The target is TsaB, a subunit of the bacterial tRNA (adenosine(37)-N6)-threonylcarbamoyltransferase complex, here from the candidate phyla. The site lies where a helix runs alongside a beta strand, and the binder is a nanobody of 119 residues. All structures and changes in binding described here are computed, and none has been checked by experiment.

The target sequence is: MYLGLRTDSPVVEMYLYSVDGERIAFAEWRADRGMAKGLLLHIETFLKTHEAEFTLLKGVFVFAGPGSFTGLRIGITVANALSYSLSVPVVGACGDDIWAADCVSRLQRGKNDRVVVPFYGAAPRITQPKK

The starting nanobody is: QVQLVESGGGLVQAGGSLRLSCAASGITDDNYVLGWYRQAPGKERELVAGINRDGDLTYYADSVKGRFTISRDNAKNTVYLQMNSLKPEDTAVYYCAALILGSRLIKYWGQGTQVTVSS

Predicted structure:
């Protein structure tokens, strides 16, 4: 299975695809200000609801921008961390309506960006993380 | 004891709408999902839609996305499935479900309510 994340707005999108490229599931989570704290828990809820778990993932994909500085960093950080901890490829894509399908196609061809970086679309603002 | 009571099923013409309700009680775990499964004759039970306890996480099967809407009323501990633009292939028994998300997934089922969509 491939897990996809889009976090460029207060509404988080989560995607689950088969390795054959079919979308198994899609979920939206209205995270608002709780995204950093709650994202991993809500990914786990999404996976469990579809009788999946992190160990079944064969790849991760993430929306890389353009978008909200804080939201993009949260989603990309989690996607990169999952790729590292699970030893699976990670790919990112920037803005259009077919970004998820493009990511899934790249994962199917064995592509791995190793570390996805954000594209903000403008000069980024430097924001200190709050604890 | 977990109890799930469905209502709102029936017979409707294609293109029509129905609203299912499920009153839930007895759930003591904080980490759970309420949802709807359906089972057509001779088919396996499939997940249709779900919503978490807080109502901020929702998901839908691709076959119903854009046509069905799940929602909940926390004061009544009731979940609803608004089904619009119904098709004959939506004909099934619809089951309310509670998915307890502990160390392993535990599912509780309602008795089911029949939805029949005629052409």

Numbering runs sequentially along each chain and follows no antibody scheme. On the target, the helix presents L41, H42, T45, F46 and K48 to H50, with E51 just beyond it. The strand runs from I24 to R30, with R23 and M14 nearby. Each variant makes one substitution in the baseline, which is the best design so far and at first the starting nanobody.

Is G55->D, in CDR2, enhancing, neutral or detrimental for affinity?

It is predicted to be strongly detrimental. The binder's G55 has no lasting contact with the target, yet with aspartate there the complex cannot be modelled with confidence. Lost contacts do not explain this. Glycine allows backbone angles that other residues resist, so the loop may need it to make its turn.

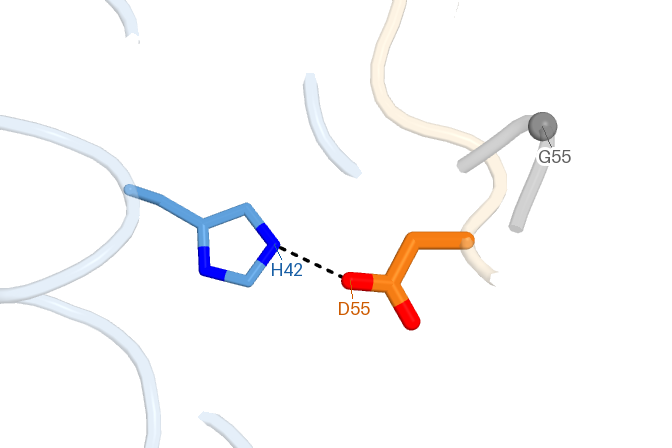
G55->D is shown near the target's H42, with the old residue in gray, the new side chain in orange and the target's residues in blue. Only one of the repeated predictions is pictured each time, with dashes for its possible hydrogen bonds; the discussion ignores those that don't recur across predictions.

In which direction does L105->H, in CDR3, shift affinity?

Downward; affinity likely drops. The binder's L105 only grazes the target's K48 and E51, and the histidine variant has no reliable placement on the target. With so little direct contact to lose, the cost may lie in how a polar ring affects the shape of CDR3.

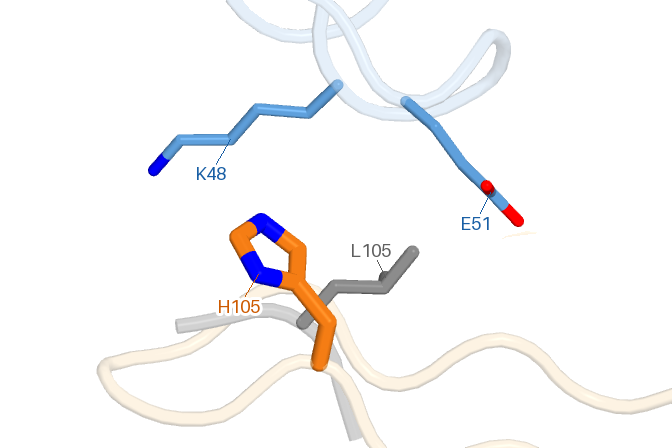
L105->H is shown with the target's K48 and E51.

How does N52->L, in CDR2, alter the way the binder recognises the target?

Predicted recognition becomes much worse. The binder's N52 just brushes the target's H42, and with leucine no dependable binding arrangement emerges. Leucine is similar in size but cannot form side-chain hydrogen bonds, so the asparagine amide may be helping to organise the loop.

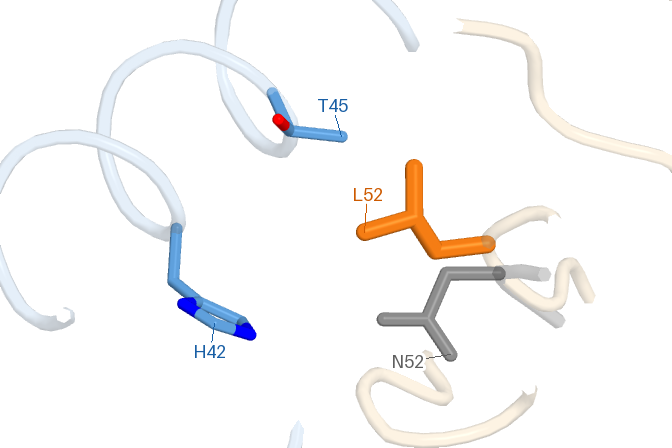
N52->L is shown with the target's H42 and T45.

Should I prioritize D56->W, in CDR2, when choosing which binders to make?

No; predicted binding falls sharply. The binder's D56 lies against the target's W29 and hydrogen-bonds to it, while its backbone pairs with that of the target's R30. With tryptophan, the position of the nanobody becomes uncertain. The large, rigid ring may not fit where the two backbones come so close.

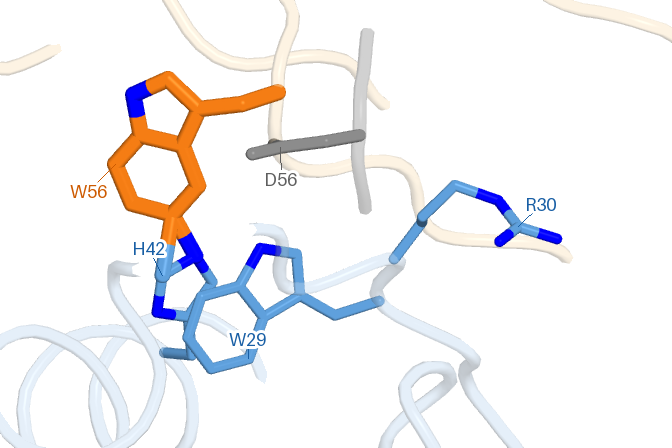
D56->W is shown with the target's W29, R30 and H42.

Could you tell me whether the L105->G variant is expected to keep, gain or lose binding?

It is likely to lose a great deal. The leucine's light touch on the target's K48 and E51 goes, and no trustworthy model of the complex remains. Glycine removes the side chain and loosens the backbone. Since it fares worse than histidine, some bulk here probably helps support CDR3.

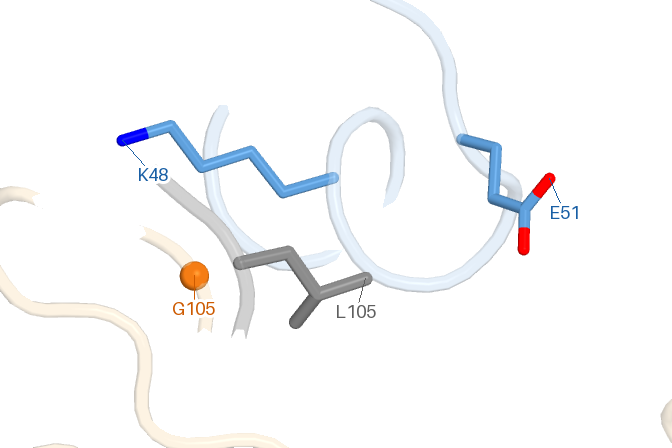
L105->G is shown with the target's K48 and E51.

True or false: do the L101->I variant, altered in CDR3, and the baseline bind about equally?

False; the variant is predicted to bind far better, and it becomes the baseline. Both leucine and isoleucine rest against the target's T45 and K48, and the variant adds a hydrogen bond from the binder's N31, in CDR1, to the target's T45. Isoleucine branches closer to the backbone, which may steady CDR3 and seat the neighbouring loop better against the helix.

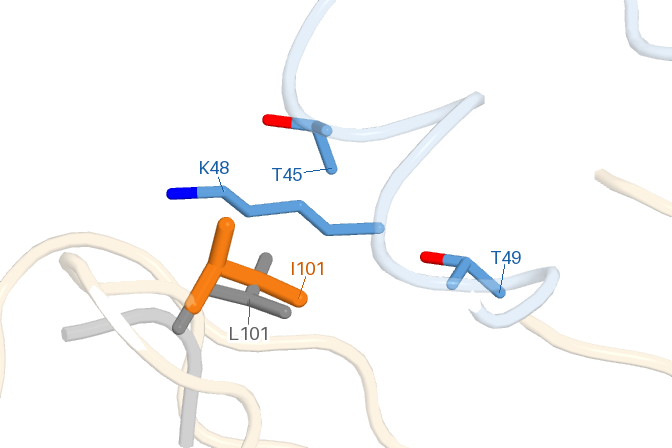
L101->I is shown with the target's T45, K48 and T49.

Would you class N52->S as enhancing, neutral or detrimental?

Detrimental, by prediction. The asparagine's faint contact with the target's H42 disappears, and serine makes no steady contact in its place. Serine is polar but shorter, so it may fail to reach whatever the amide supports.

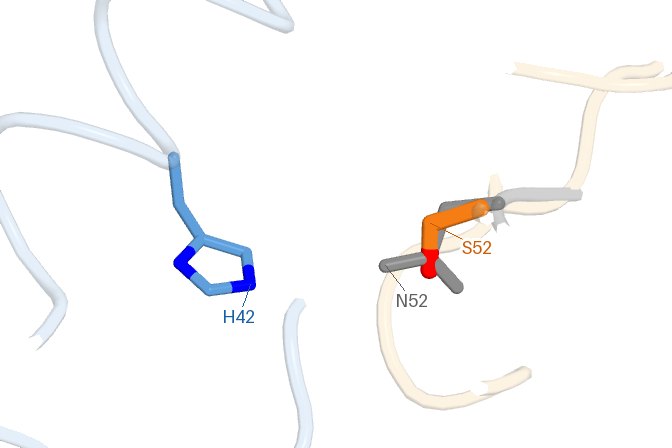
N52->S is shown with the target's H42.

Which way does L57->D, in CDR2, move affinity?

Steeply downward, according to the prediction. The binder's L57 nestles among the target's W29, H42 and T45, bridging strand and helix. The aspartate variant yields no convincing complex. Aspartate offers little nonpolar surface, and drawing its charge out of water into this groove is probably costly.

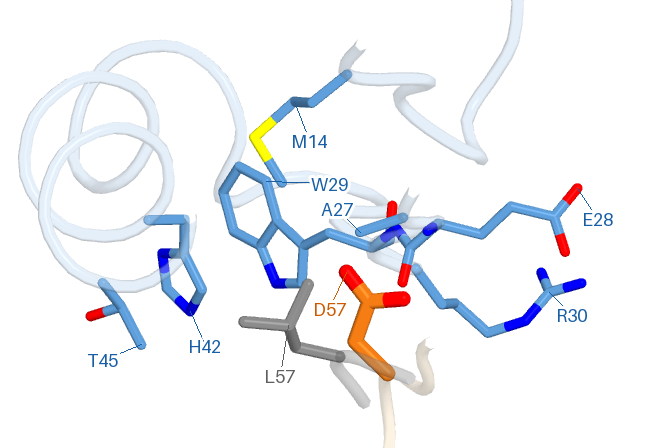
L57->D is shown with the variant laid onto the earlier design's pose, among the target's M14, A27, E28, W29, R30, H42 and T45.

What does N52->G do to recognition of the target?

Modelled recognition worsens. As with serine, the marginal contact with the target's H42 is lost and nothing replaces it. Leucine, serine and glycine all fall short, which suggests that the binder's position 52 needs both the length and the polarity of asparagine.

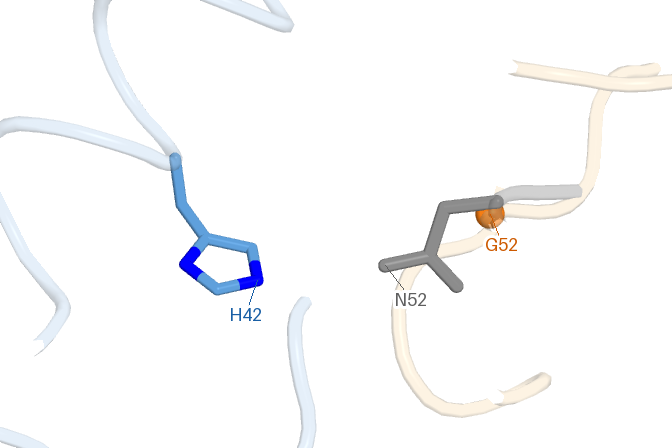
N52->G is shown with the target's H42.

Does V33->L, in CDR1, deserve priority among the binders to make?

No; binding is expected to fall a long way. The binder's V33 skims the target's T45 and T49, whereas leucine skims only T49. Elsewhere, the binder's N31 loses its hydrogen bond to the target's T45, and the binder's L57 loses contact with that same threonine. The binder's D62 now leans on the target's R23, but this does not compensate. The longer side chain may nudge the nanobody away from the helix.

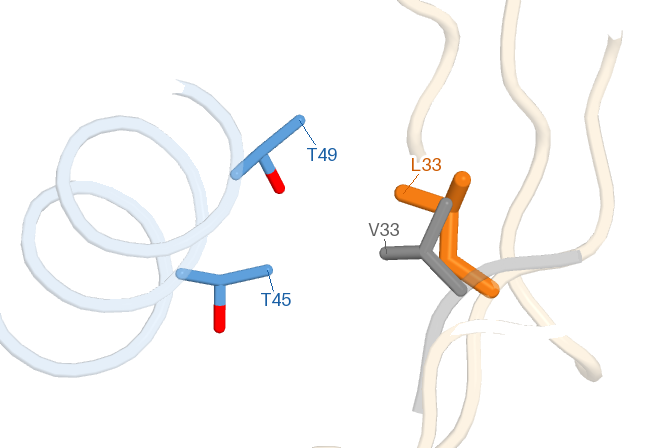
V33->L is shown with the target's T45 and T49.

And is the V33->A variant expected to keep, gain or lose binding?

It is likely to lose heavily. Valine's slight contacts with the target's T45 and T49 give way to a complex too uncertain to interpret. With both a larger and a smaller residue faring badly, valine seems to be a closely fitted spacer, perhaps supporting the loops around it.

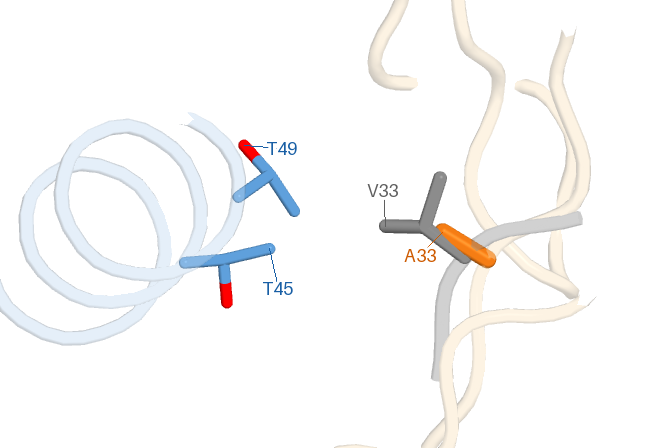
V33->A is shown with the target's T45 and T49.

Is it true that the D56->L variant and the baseline bind about equally?

No; the variant is predicted to bind better, and it is carried forward as the baseline. The binder's D56 by now touches both W29 and R30 of the target. Leucine gives up the contact and hydrogen bond with W29, but keeps the backbone pairing with R30 and still lies against that residue. The contacts alone do not explain the gain. A moderate nonpolar side chain may suit the arginine's hydrocarbon stem and shed water more easily than aspartate, without the bulk of tryptophan.

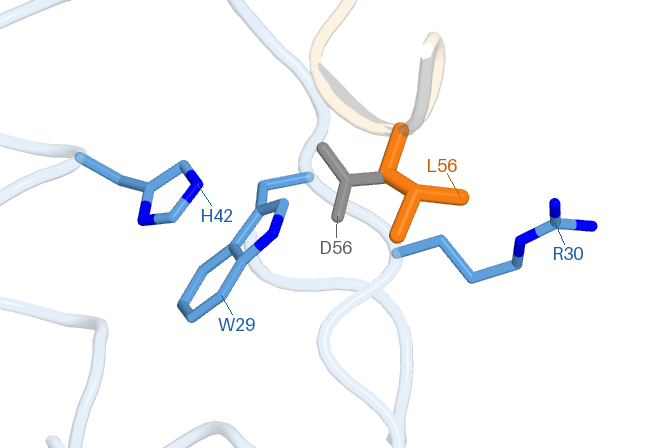
D56->L is shown with the target's W29, R30 and H42.

Is the effect of Y59->M, in CDR2, enhancing, neutral or detrimental?

It is computed to be enhancing, and this variant takes over as the baseline. In the preceding design, the binder's Y59 sits against the target's A27 and T49. Methionine keeps those contacts and also reaches the target's F46 and H50. Its flexible, nonpolar chain probably follows the groove between strand and helix more closely than a flat ring can.

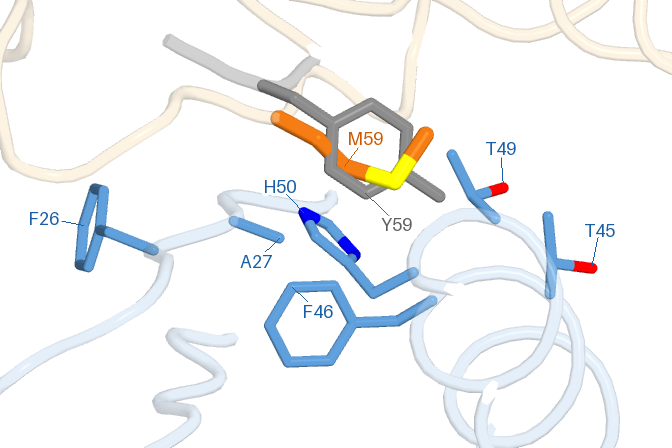
Y59->M is shown with the target's F26, A27, T45, F46, T49 and H50.

In which direction would you expect L105->Y to shift affinity?

Downward; predicted affinity drops. Where leucine only grazes the target's K48 and E51, tyrosine presses against K48 and hydrogen-bonds to its backbone. These added contacts do not account for the loss. Taken with histidine and glycine, the result suggests that leucine matters mainly for shaping CDR3.

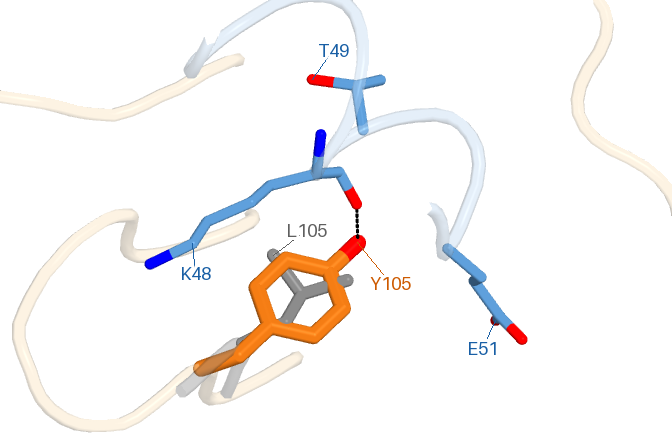
L105->Y is shown with the target's K48, T49 and E51.

How does S103->D, in CDR3, affect recognition?

Predicted recognition is essentially unchanged, and the baseline keeps its serine. Either residue makes only glancing contact with the target's K48, and the aspartate forms no salt bridge with it. The binder's K107 gains some packing against the target's E51, to no clear benefit. Position 103 is probably exposed enough for water to weaken the attraction between the charges.

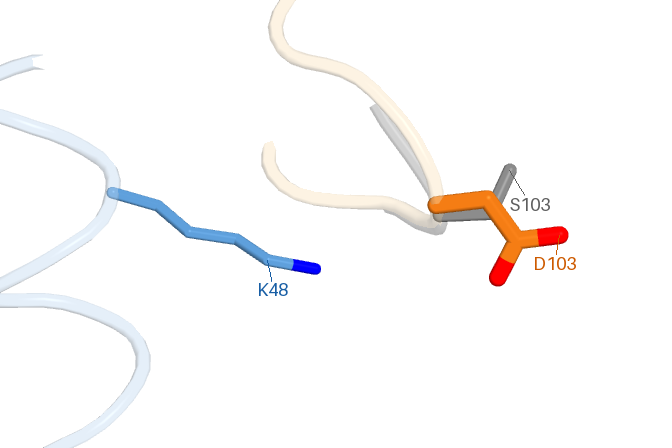
S103->D is shown with the target's K48.

The best design overall carries L101->I, D56->L and Y59->M. It is predicted to bind far better than the starting nanobody, with a confidently modelled interface.

Its sequence is: QVQLVESGGGLVQAGGSLRLSCAASGITDDNYVLGWYRQAPGKERELVAGINRDGLLTMYADSVKGRFTISRDNAKNTVYLQMNSLKPEDTAVYYCAALIIGSRLIKYWGQGTQVTVSS

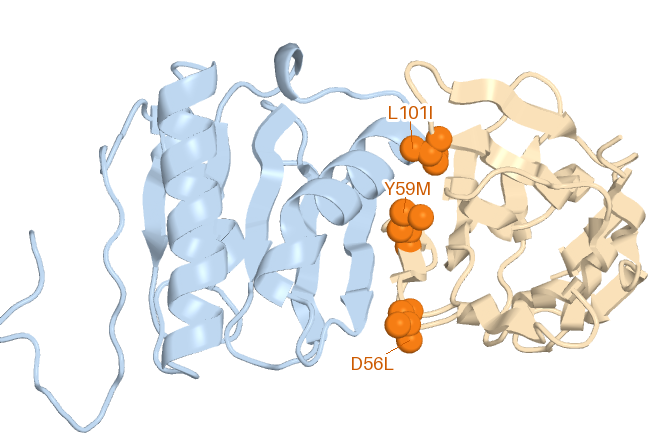
The whole final complex is shown with the target in pale blue, the binder in pale orange and the side chains that differ from the start as orange spheres.

What, then, does this target want from a binder?

The predictions favor a binder that pairs with the strand and fills the groove beside it. The backbones of the binder's L56, T58, Y60 and D62 hydrogen-bond to those of the target's R30, E28, F26 and I24, respectively. Medium-sized nonpolar side chains provide much of the packing: leucine at 56 against the target's R30, leucine at 57 among W29, H42 and T45, and methionine at 59 among A27, F46, T49 and H50.

Along the helix, the models favor isoleucine at binder position 101 against the target's T45 and K48. The binder's L47 and L99 also cover the target's T49, and its G102 makes a backbone hydrogen bond to the target's K48. Salt bridges join the binder's D62 to the target's R23 and its K107 to the target's E51, though these supporting residues are not varied here.

The predictions also favor keeping the binder's V33, N52, G55 and L105, despite their slight or absent contact with the target. They argue against aspartate at 55 or 57, tryptophan at 56, and a larger or smaller residue at 33. An extra hydrogen bond at 105 or an opposite charge at 103 brings no predicted gain.